# Side-chain substitutions in a minibinder against dihydrofolate reductase

The target was dihydrofolate reductase from *Holdemania*.

Target sequence: MEITMIAALDEVGGLGKAGRMPWHCPADLRQFQAYTMGKPLLMGRKTAEPLRRRLLGRQLIIQSRTMKDPDFPVVRTVNEALAWMAARPEFDELVIGGGGEIYALWLPYAAHLRISRIAGRFDCDTFFPKWDPQEWICRKQSEEDGFLLEEWDRTKL

Starting minibinder sequence: MSKRKEAVKKLYEKFLKWLKENGKEDVKVTLEEFEEVLENIGQYAREENGEDVLVELLARFVGEGYVGPLFDFLEENPEVIEKAKEIFK

Predicted starting complex, target first:
Amino acid sequence: MEITMIAALDEVGGLGKAGRMPWHCPADLRQFQAYTMGKPLLMGRKTAEPLRRRLLGRQLIIQSRTMKDPDFPVVRTVNEALAWMAARPEFDELVIGGGGEIYALWLPYAAHLRISRIAGRFDCDTFFPKWDPQEWICRKQSEEDGFLLEEWDRTKL
Amino acid sequence: MSKRKEAVKKLYEKFLKWLKENGKEDVKVTLEEFEEVLENIGQYAREENGEDVLVELLARFVGEGYVGPLFDFLEENPEVIEKAKEIFK
């Protein structure tokens, strides 16, 4: 089972400004939709709550210490999320969709980063967690419409 | 006040009234914040296939408490999206 973090970042690792994406990149949003389709997608409560009825075709998992929902998967910890995945062997990848606190929590467990790099610096106030370049290798970069797609793997040492 | 700013303010006041009517008066959003979000919505909705990813647009927001209520408001008032497209063209 693989764990992938998916995010769009500016050139300095910025995720957002004042609670939103400061850039305009519909192609990245379509890439996010296509990549996550048919997969478990884990997000923090604040990000996930407005979306739980709206992300059709994705198995949304909400991470929250306090939220309860009888009709929707809510996990409190990384271990609960891993147990949820283990009970469902038809899924071979868990995708981590943020926000920033969730990315920081999941970085130690992730084997892959799928990064949409947006050209420029957007004076962000929220940032993706820094990852150690000695523990990660960028195995592929693809030029897309308005962003550079970076695919990073954790090294096996 | 410009005609754009006046149009935005009318939609903002409609949203604030909707929040109160739905028991969500504790949700905080300034006119400036509302205008910036509305501009993003109008820009994305105007582009070819841009409305297809409005859900994903709002998924990329980081922790704003008004975004969920705003989604609910837009679902109940879909003409606001069309107005946003006109205001920010």

Both the structures and the changes in binding described here were computed rather than measured.

## The target surface from R20 to R30

The first variant carried F61L, in the binder loop after helix 3, where phenylalanine had rested against target R20. Its predicted engagement with the target intensified greatly. Leucine kept the contact with R20 and also reached target M21, which gained a backbone hydrogen bond from binder N40 and a contact with binder L57. Binder E47 formed a salt bridge with target R30, although binder V53 and E56 lost some packing. A smaller, branched side chain probably fitted this target loop better than a rigid ring. This variant became the parent.

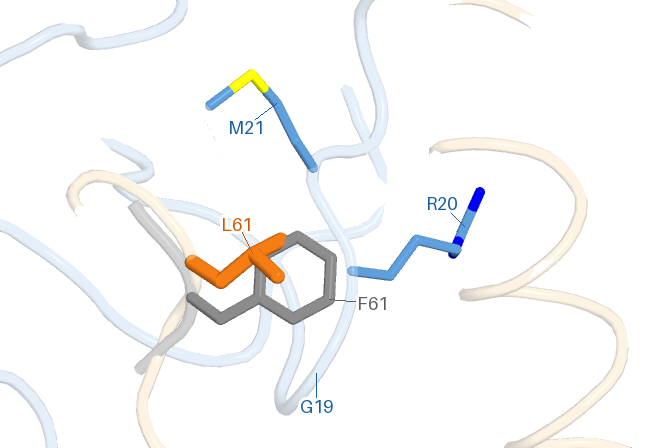
F61L beside target G19, R20 and M21, with the old side chain in gray, the new one in orange and target residues in blue. Dashes in these pictures mark polar contacts in a single prediction; only those that persist from model to model count as bonds in the text.

N40K replaced the helix 2 asparagine that hydrogen-bonded to the backbone of target M21. The substitution was predicted to hurt binding, and the parent was retained. Lysine bonded instead to the backbone of target P22 and W23 and lay against P22, while binder L57 shifted from target M21 to L29. The longer side chain seemed to exchange a hold on M21 for less useful contacts farther along the loop.

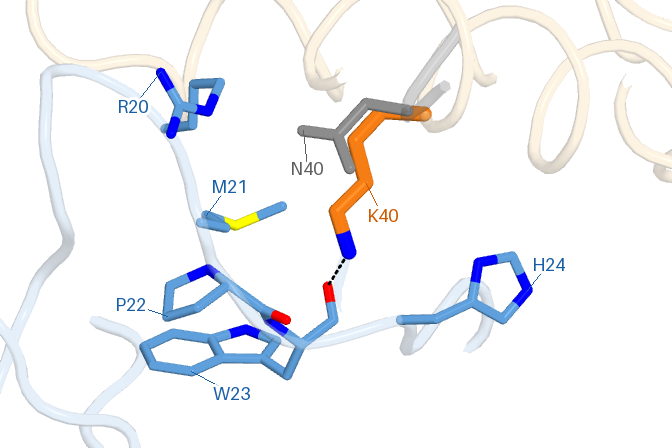
N40K beside the target segment from R20 to H24.

N40F put an aromatic ring in place of the same asparagine and its bond to target M21. Under this substitution, modelled affinity fell sharply, and the parent stayed. The binder could not be placed reliably, so no new contacts could be assigned. A phenylalanine side chain cannot supply the backbone hydrogen bond, and together with N40K the result suggested that this site suited a short polar residue.

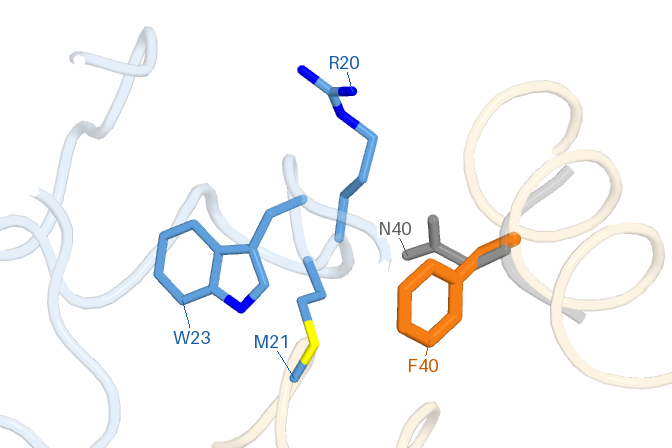
N40F laid onto the parent's pose, near target R20, M21 and W23.

E47V altered the loop after binder helix 2, where glutamate lay against target P26 and paired with target R30. The variant's predicted engagement faded markedly, and it was set aside. No dependable binding arrangement emerged. Valine has neither the charge nor the reach for a salt bridge to arginine, which may have accounted for the loss.

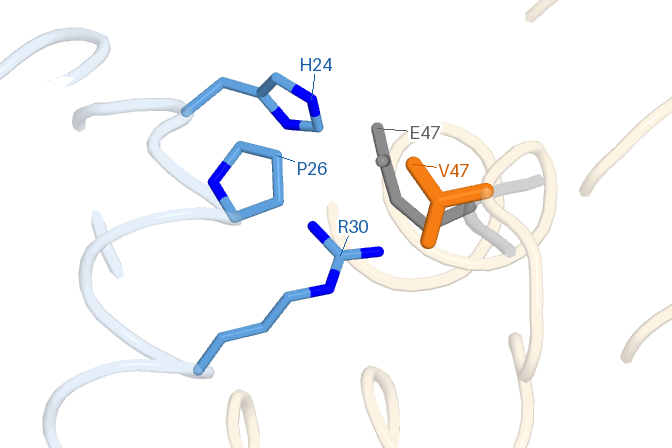
E47V superimposed on the parent's pose, with target H24, P26 and R30.

## Binder helix 3 and the target pocket

L58Y+E64R changed a helix 3 leucine that contacted target P50 and L51, together with a loop glutamate that contacted target A18. The pair was predicted to hurt binding severely and was not kept. The complex had no well-defined pose. Tyrosine might have crowded the hydrophobic patch, or the charge reversal might have been unfavorable near target K17 and R20, but the two effects could not be separated.

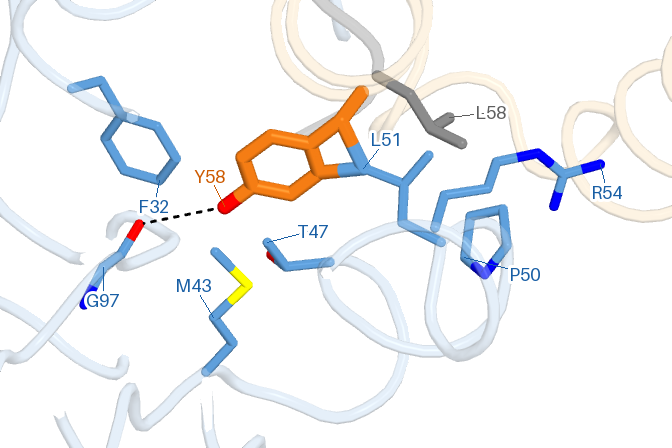
L58Y among target residues including T47, P50, L51 and R54.

R60H replaced a helix 3 arginine that extended among target A7, A8, M21, L29 and F32 and formed a salt bridge with target D28. Under R60H, computed affinity dropped steeply, leaving the parent in place. No trustworthy pose was obtained. Histidine, being shorter and mostly uncharged, probably could not both line the pocket and pair with its aspartate as arginine had.

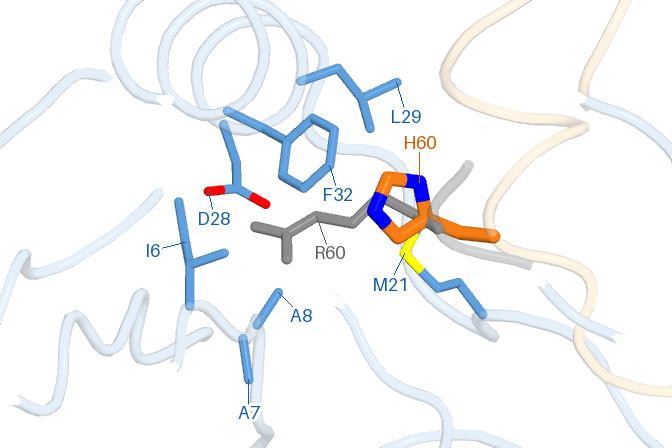
R60H with target I6, A7, A8, M21, D28, L29 and F32.

V53L lengthened a helix 3 side chain that had only grazed target L29 and R30. The variant's engagement with the target was predicted to intensify. Leucine packed against both residues, and binder E47 gained a contact with target H24. The extra carbon appeared to close a small gap against the target helix, and leucine's greater preference for helices may also have contributed. The design carrying F61L+V53L became the parent.

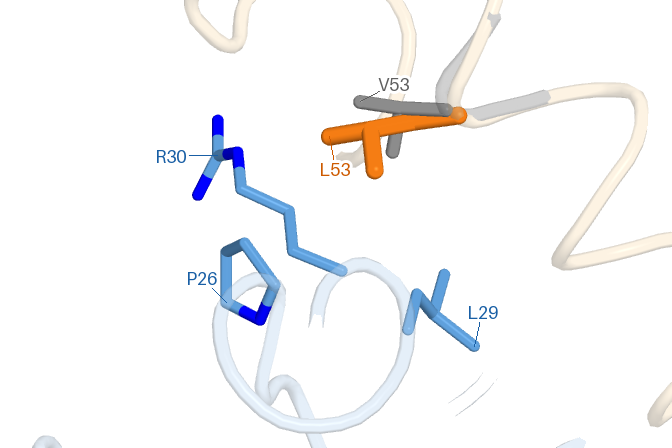
V53L facing target P26, L29 and R30.

A59F+F71V enlarged a helix 3 alanine seated against target F32 and L51, and shortened a helix 4 phenylalanine that brushed target R54. The combination was expected to hurt binding greatly and was dropped. Binder F59 additionally reached target L41, M43, A48, L55 and L60, and binder V71 met target L51 and R54. However, binder Y44 lost its hydrogen bond to target W23, and binder E47 and L58 lost packing with target H24 and P50, respectively. Burying the ring may have displaced the rest of the binder, although F71V could also have been responsible.

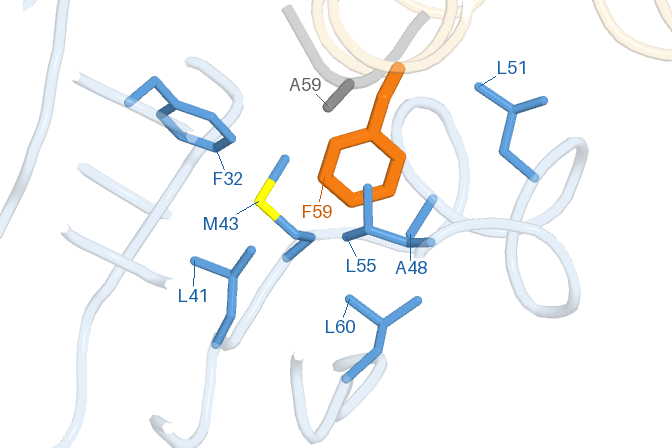
A59F among target F32, L41, M43, A48, L51, L55 and L60.

Y44N+R60L replaced the pocket arginine paired with target D28, along with a helix 2 tyrosine that bonded to the backbone of target W23 and C25 and lay against H24, P26 and L29. Under these substitutions, predicted affinity went far down, and the parent was unchanged. The binder's placement became uncertain. Leucine could not pair with D28, consistent with the reading of R60H, but asparagine also lacked tyrosine's reach and surface, so either loss might have sufficed.

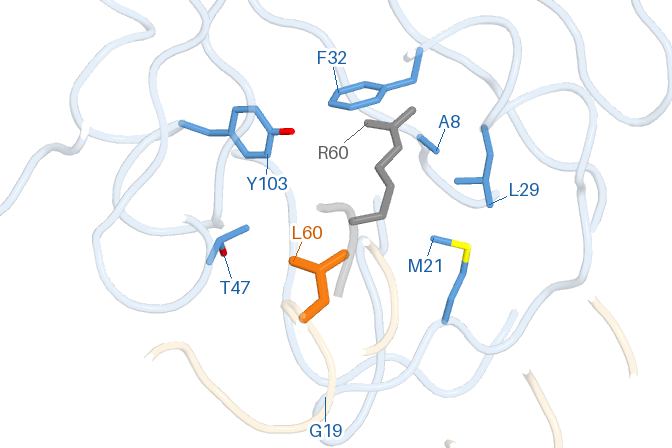
R60L laid onto the parent's pose, with target residues including A8, M21, L29 and F32.

## The rim of the interface

E48M changed a binder loop residue whose backbone hydrogen-bonded to target R30. The variant's modelled engagement faded substantially, and it was not carried forward. Methionine made no persistent contact with the target. Because the original bond came from the backbone, the contacts did not fully explain the result; glutamate may have supported the loop's shape or offered a favorable charge near R30.

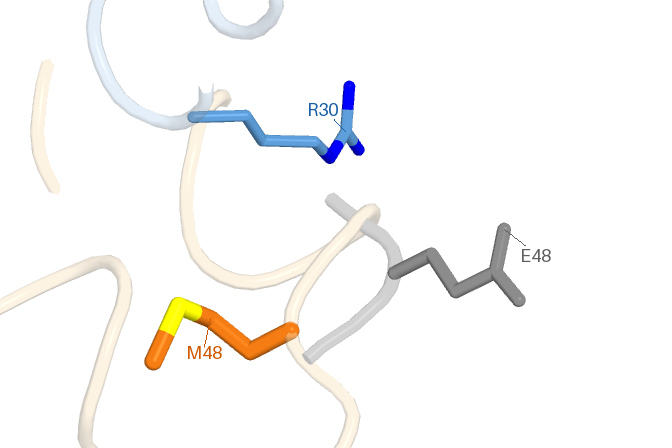
E48M beside target R30.

R46K+D52E made charge-preserving changes in binder helices 2 and 3, at positions with no lasting contact with the target. The pair was predicted to leave binding about the same, so the parent was kept. Binder K46 remained unengaged, binder E52 just reached target Q33, and binder E47 lost its packing against target H24. These peripheral positions seemed to tolerate conservative changes, at least in combination.

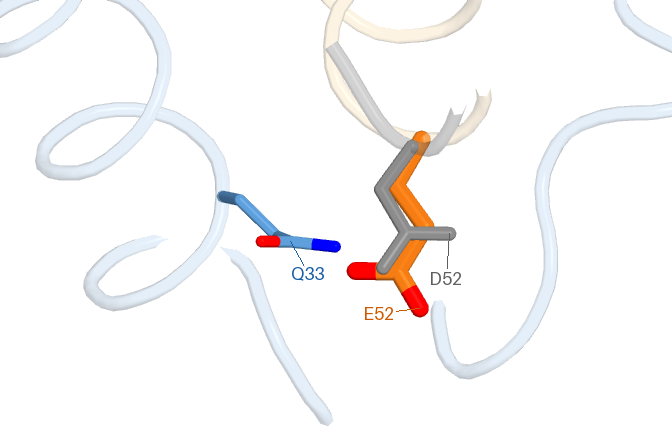
D52E beside target Q33.

Q43I+F71V altered a helix 2 glutamine and the helix 4 phenylalanine, which lightly touched target H24 and R54, respectively. Under this pair, computed affinity fell heavily, and the parent stood. Each new side chain packed more closely against its neighbor. Yet binder N40 moved its hydrogen bond from target M21 to H24, and binder Y44 and E47 lost theirs to target W23 and H24. Disruption of this polar network plausibly outweighed the added packing. F71V had now appeared in two unfavorable variants, but never alone, so its own effect remained unknown.

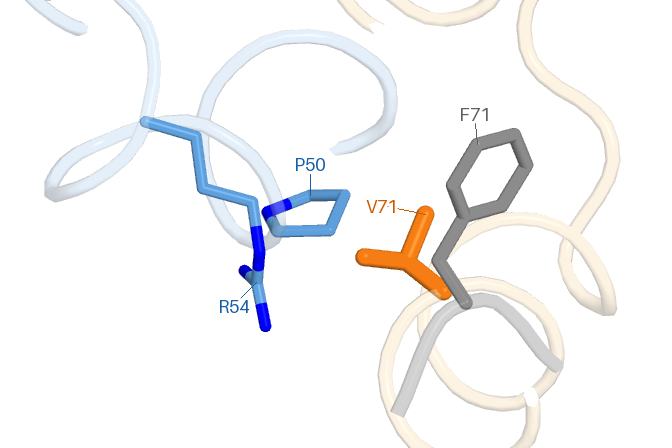
F71V near target P50 and R54.

## The target loop around G19

Y66K replaced a helix 4 tyrosine in marginal contact with target A18. The variant's predicted engagement weakened greatly, and the substitution was discarded. Lysine found no stable partner. Binder L61 gained a backbone hydrogen bond to target T47 and binder V62 met target L15, while binder N40 and Y44 lost their bonds to target M21 and W23. These scattered changes suggested that tyrosine had helped position the binder despite its slight direct contact.

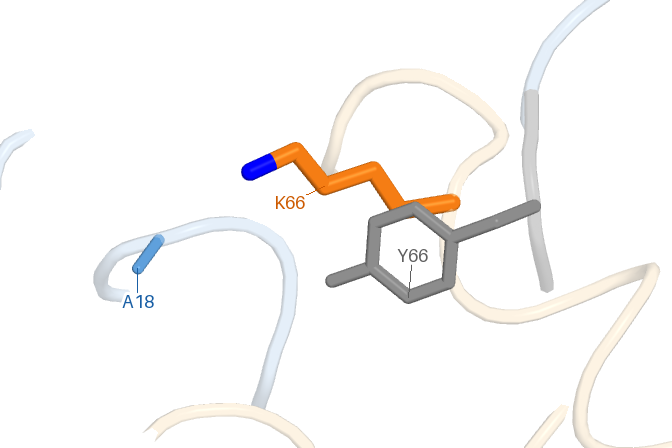
Y66K beside target A18.

D52E+V62P changed the unengaged helix 3 aspartate and a loop valine that skimmed target G19. Together they were predicted to help binding. Binder E52 now packed against target Q33 and hydrogen-bonded to it, and binder P62 rested on target G16 and G19. Proline may have stiffened the binder loop against these glycines, while glutamate supplied extra reach. The neutral result for R46K+D52E hinted at a role for proline, but neither substitution was tested alone. Both passed into the new parent.

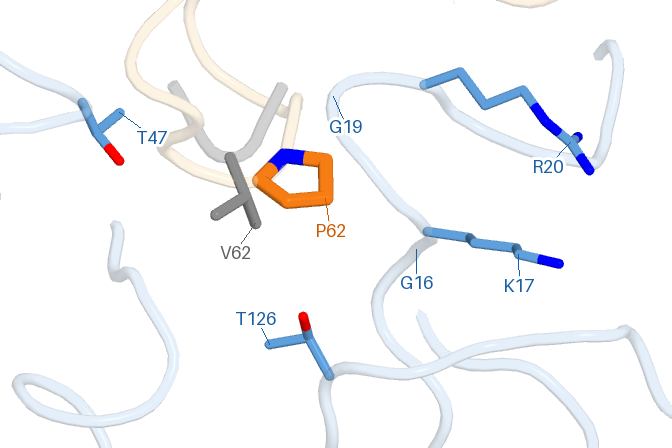
V62P with target G16, K17, G19, R20, T47 and T126.

L61Y introduced a ring where the binder's loop leucine contacted target G19, R20 and M21. Under L61Y, expected affinity went down, and leucine was retained. Tyrosine kept R20 and M21 but lost G19. Binder Y44 and E47 also lost hydrogen bonds to target W23 and H24, although E47 gained a salt bridge with target R30. As with the original phenylalanine, an aromatic side chain appeared to fit less well than leucine.

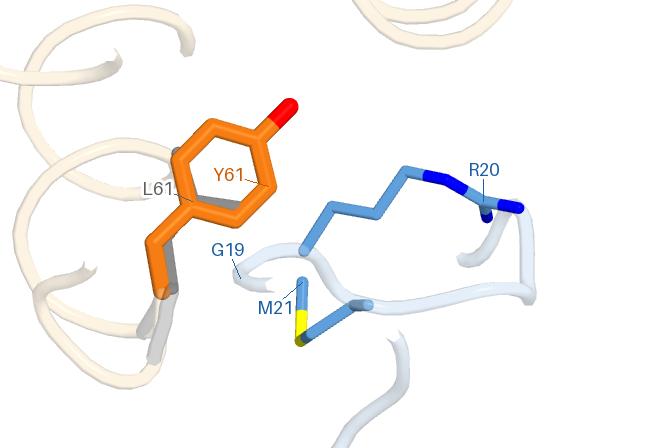
L61Y beside target G19, R20 and M21.

## The interface as a whole

The best design of the series carried V53L+F61L together with D52E+V62P. It was predicted to bind far better than the starting design, and its interface was modelled with confidence.

Final minibinder sequence: MSKRKEAVKKLYEKFLKWLKENGKEDVKVTLEEFEEVLENIGQYAREENGEELLVELLARLPGEGYVGPLFDFLEENPEVIEKAKEIFK

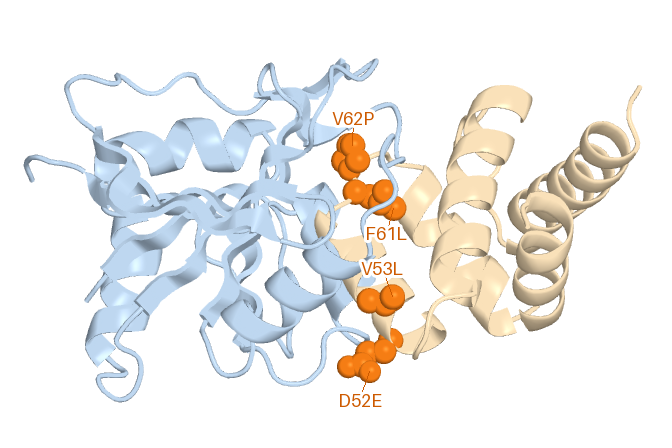
The final complex, with the target in pale blue, the binder in pale orange and side chains that differ from the start as orange spheres.

The predictions favored a binder anchored by arginine at position 60, long enough to line the pocket and charged to pair with target D28. Around it, they favored aliphatic side chains of moderate size: leucine at binder position 61 against target G19 to M21, and leucine at 53 against target L29 and R30. Binder L58 and A59 covered target P50, L51 and F32, although their replacements were examined only in pairs.

Along target M21 to R30, the preferred binder residues were polar: a short hydrogen-bonding asparagine at 40, glutamates at 47 and 48 and, on paired evidence, tyrosine at 44. Binder E52 and P62 were favored jointly, and binder Y66, which finally bonded to the backbone of target A18, was preferred to lysine. Acidic binder residues also paired with target arginines, E36 with R20 and D72 and E75 with R53 and R54, but were never varied.

The predictions disfavored aromatic rings at binder position 61, long or bulky residues at 40, hydrophobic replacements at 47 and 48, and loss of the arginine at 60. More generally, they argued against adding local packing at the expense of the hydrogen bonds to the backbone of target M21 and W23.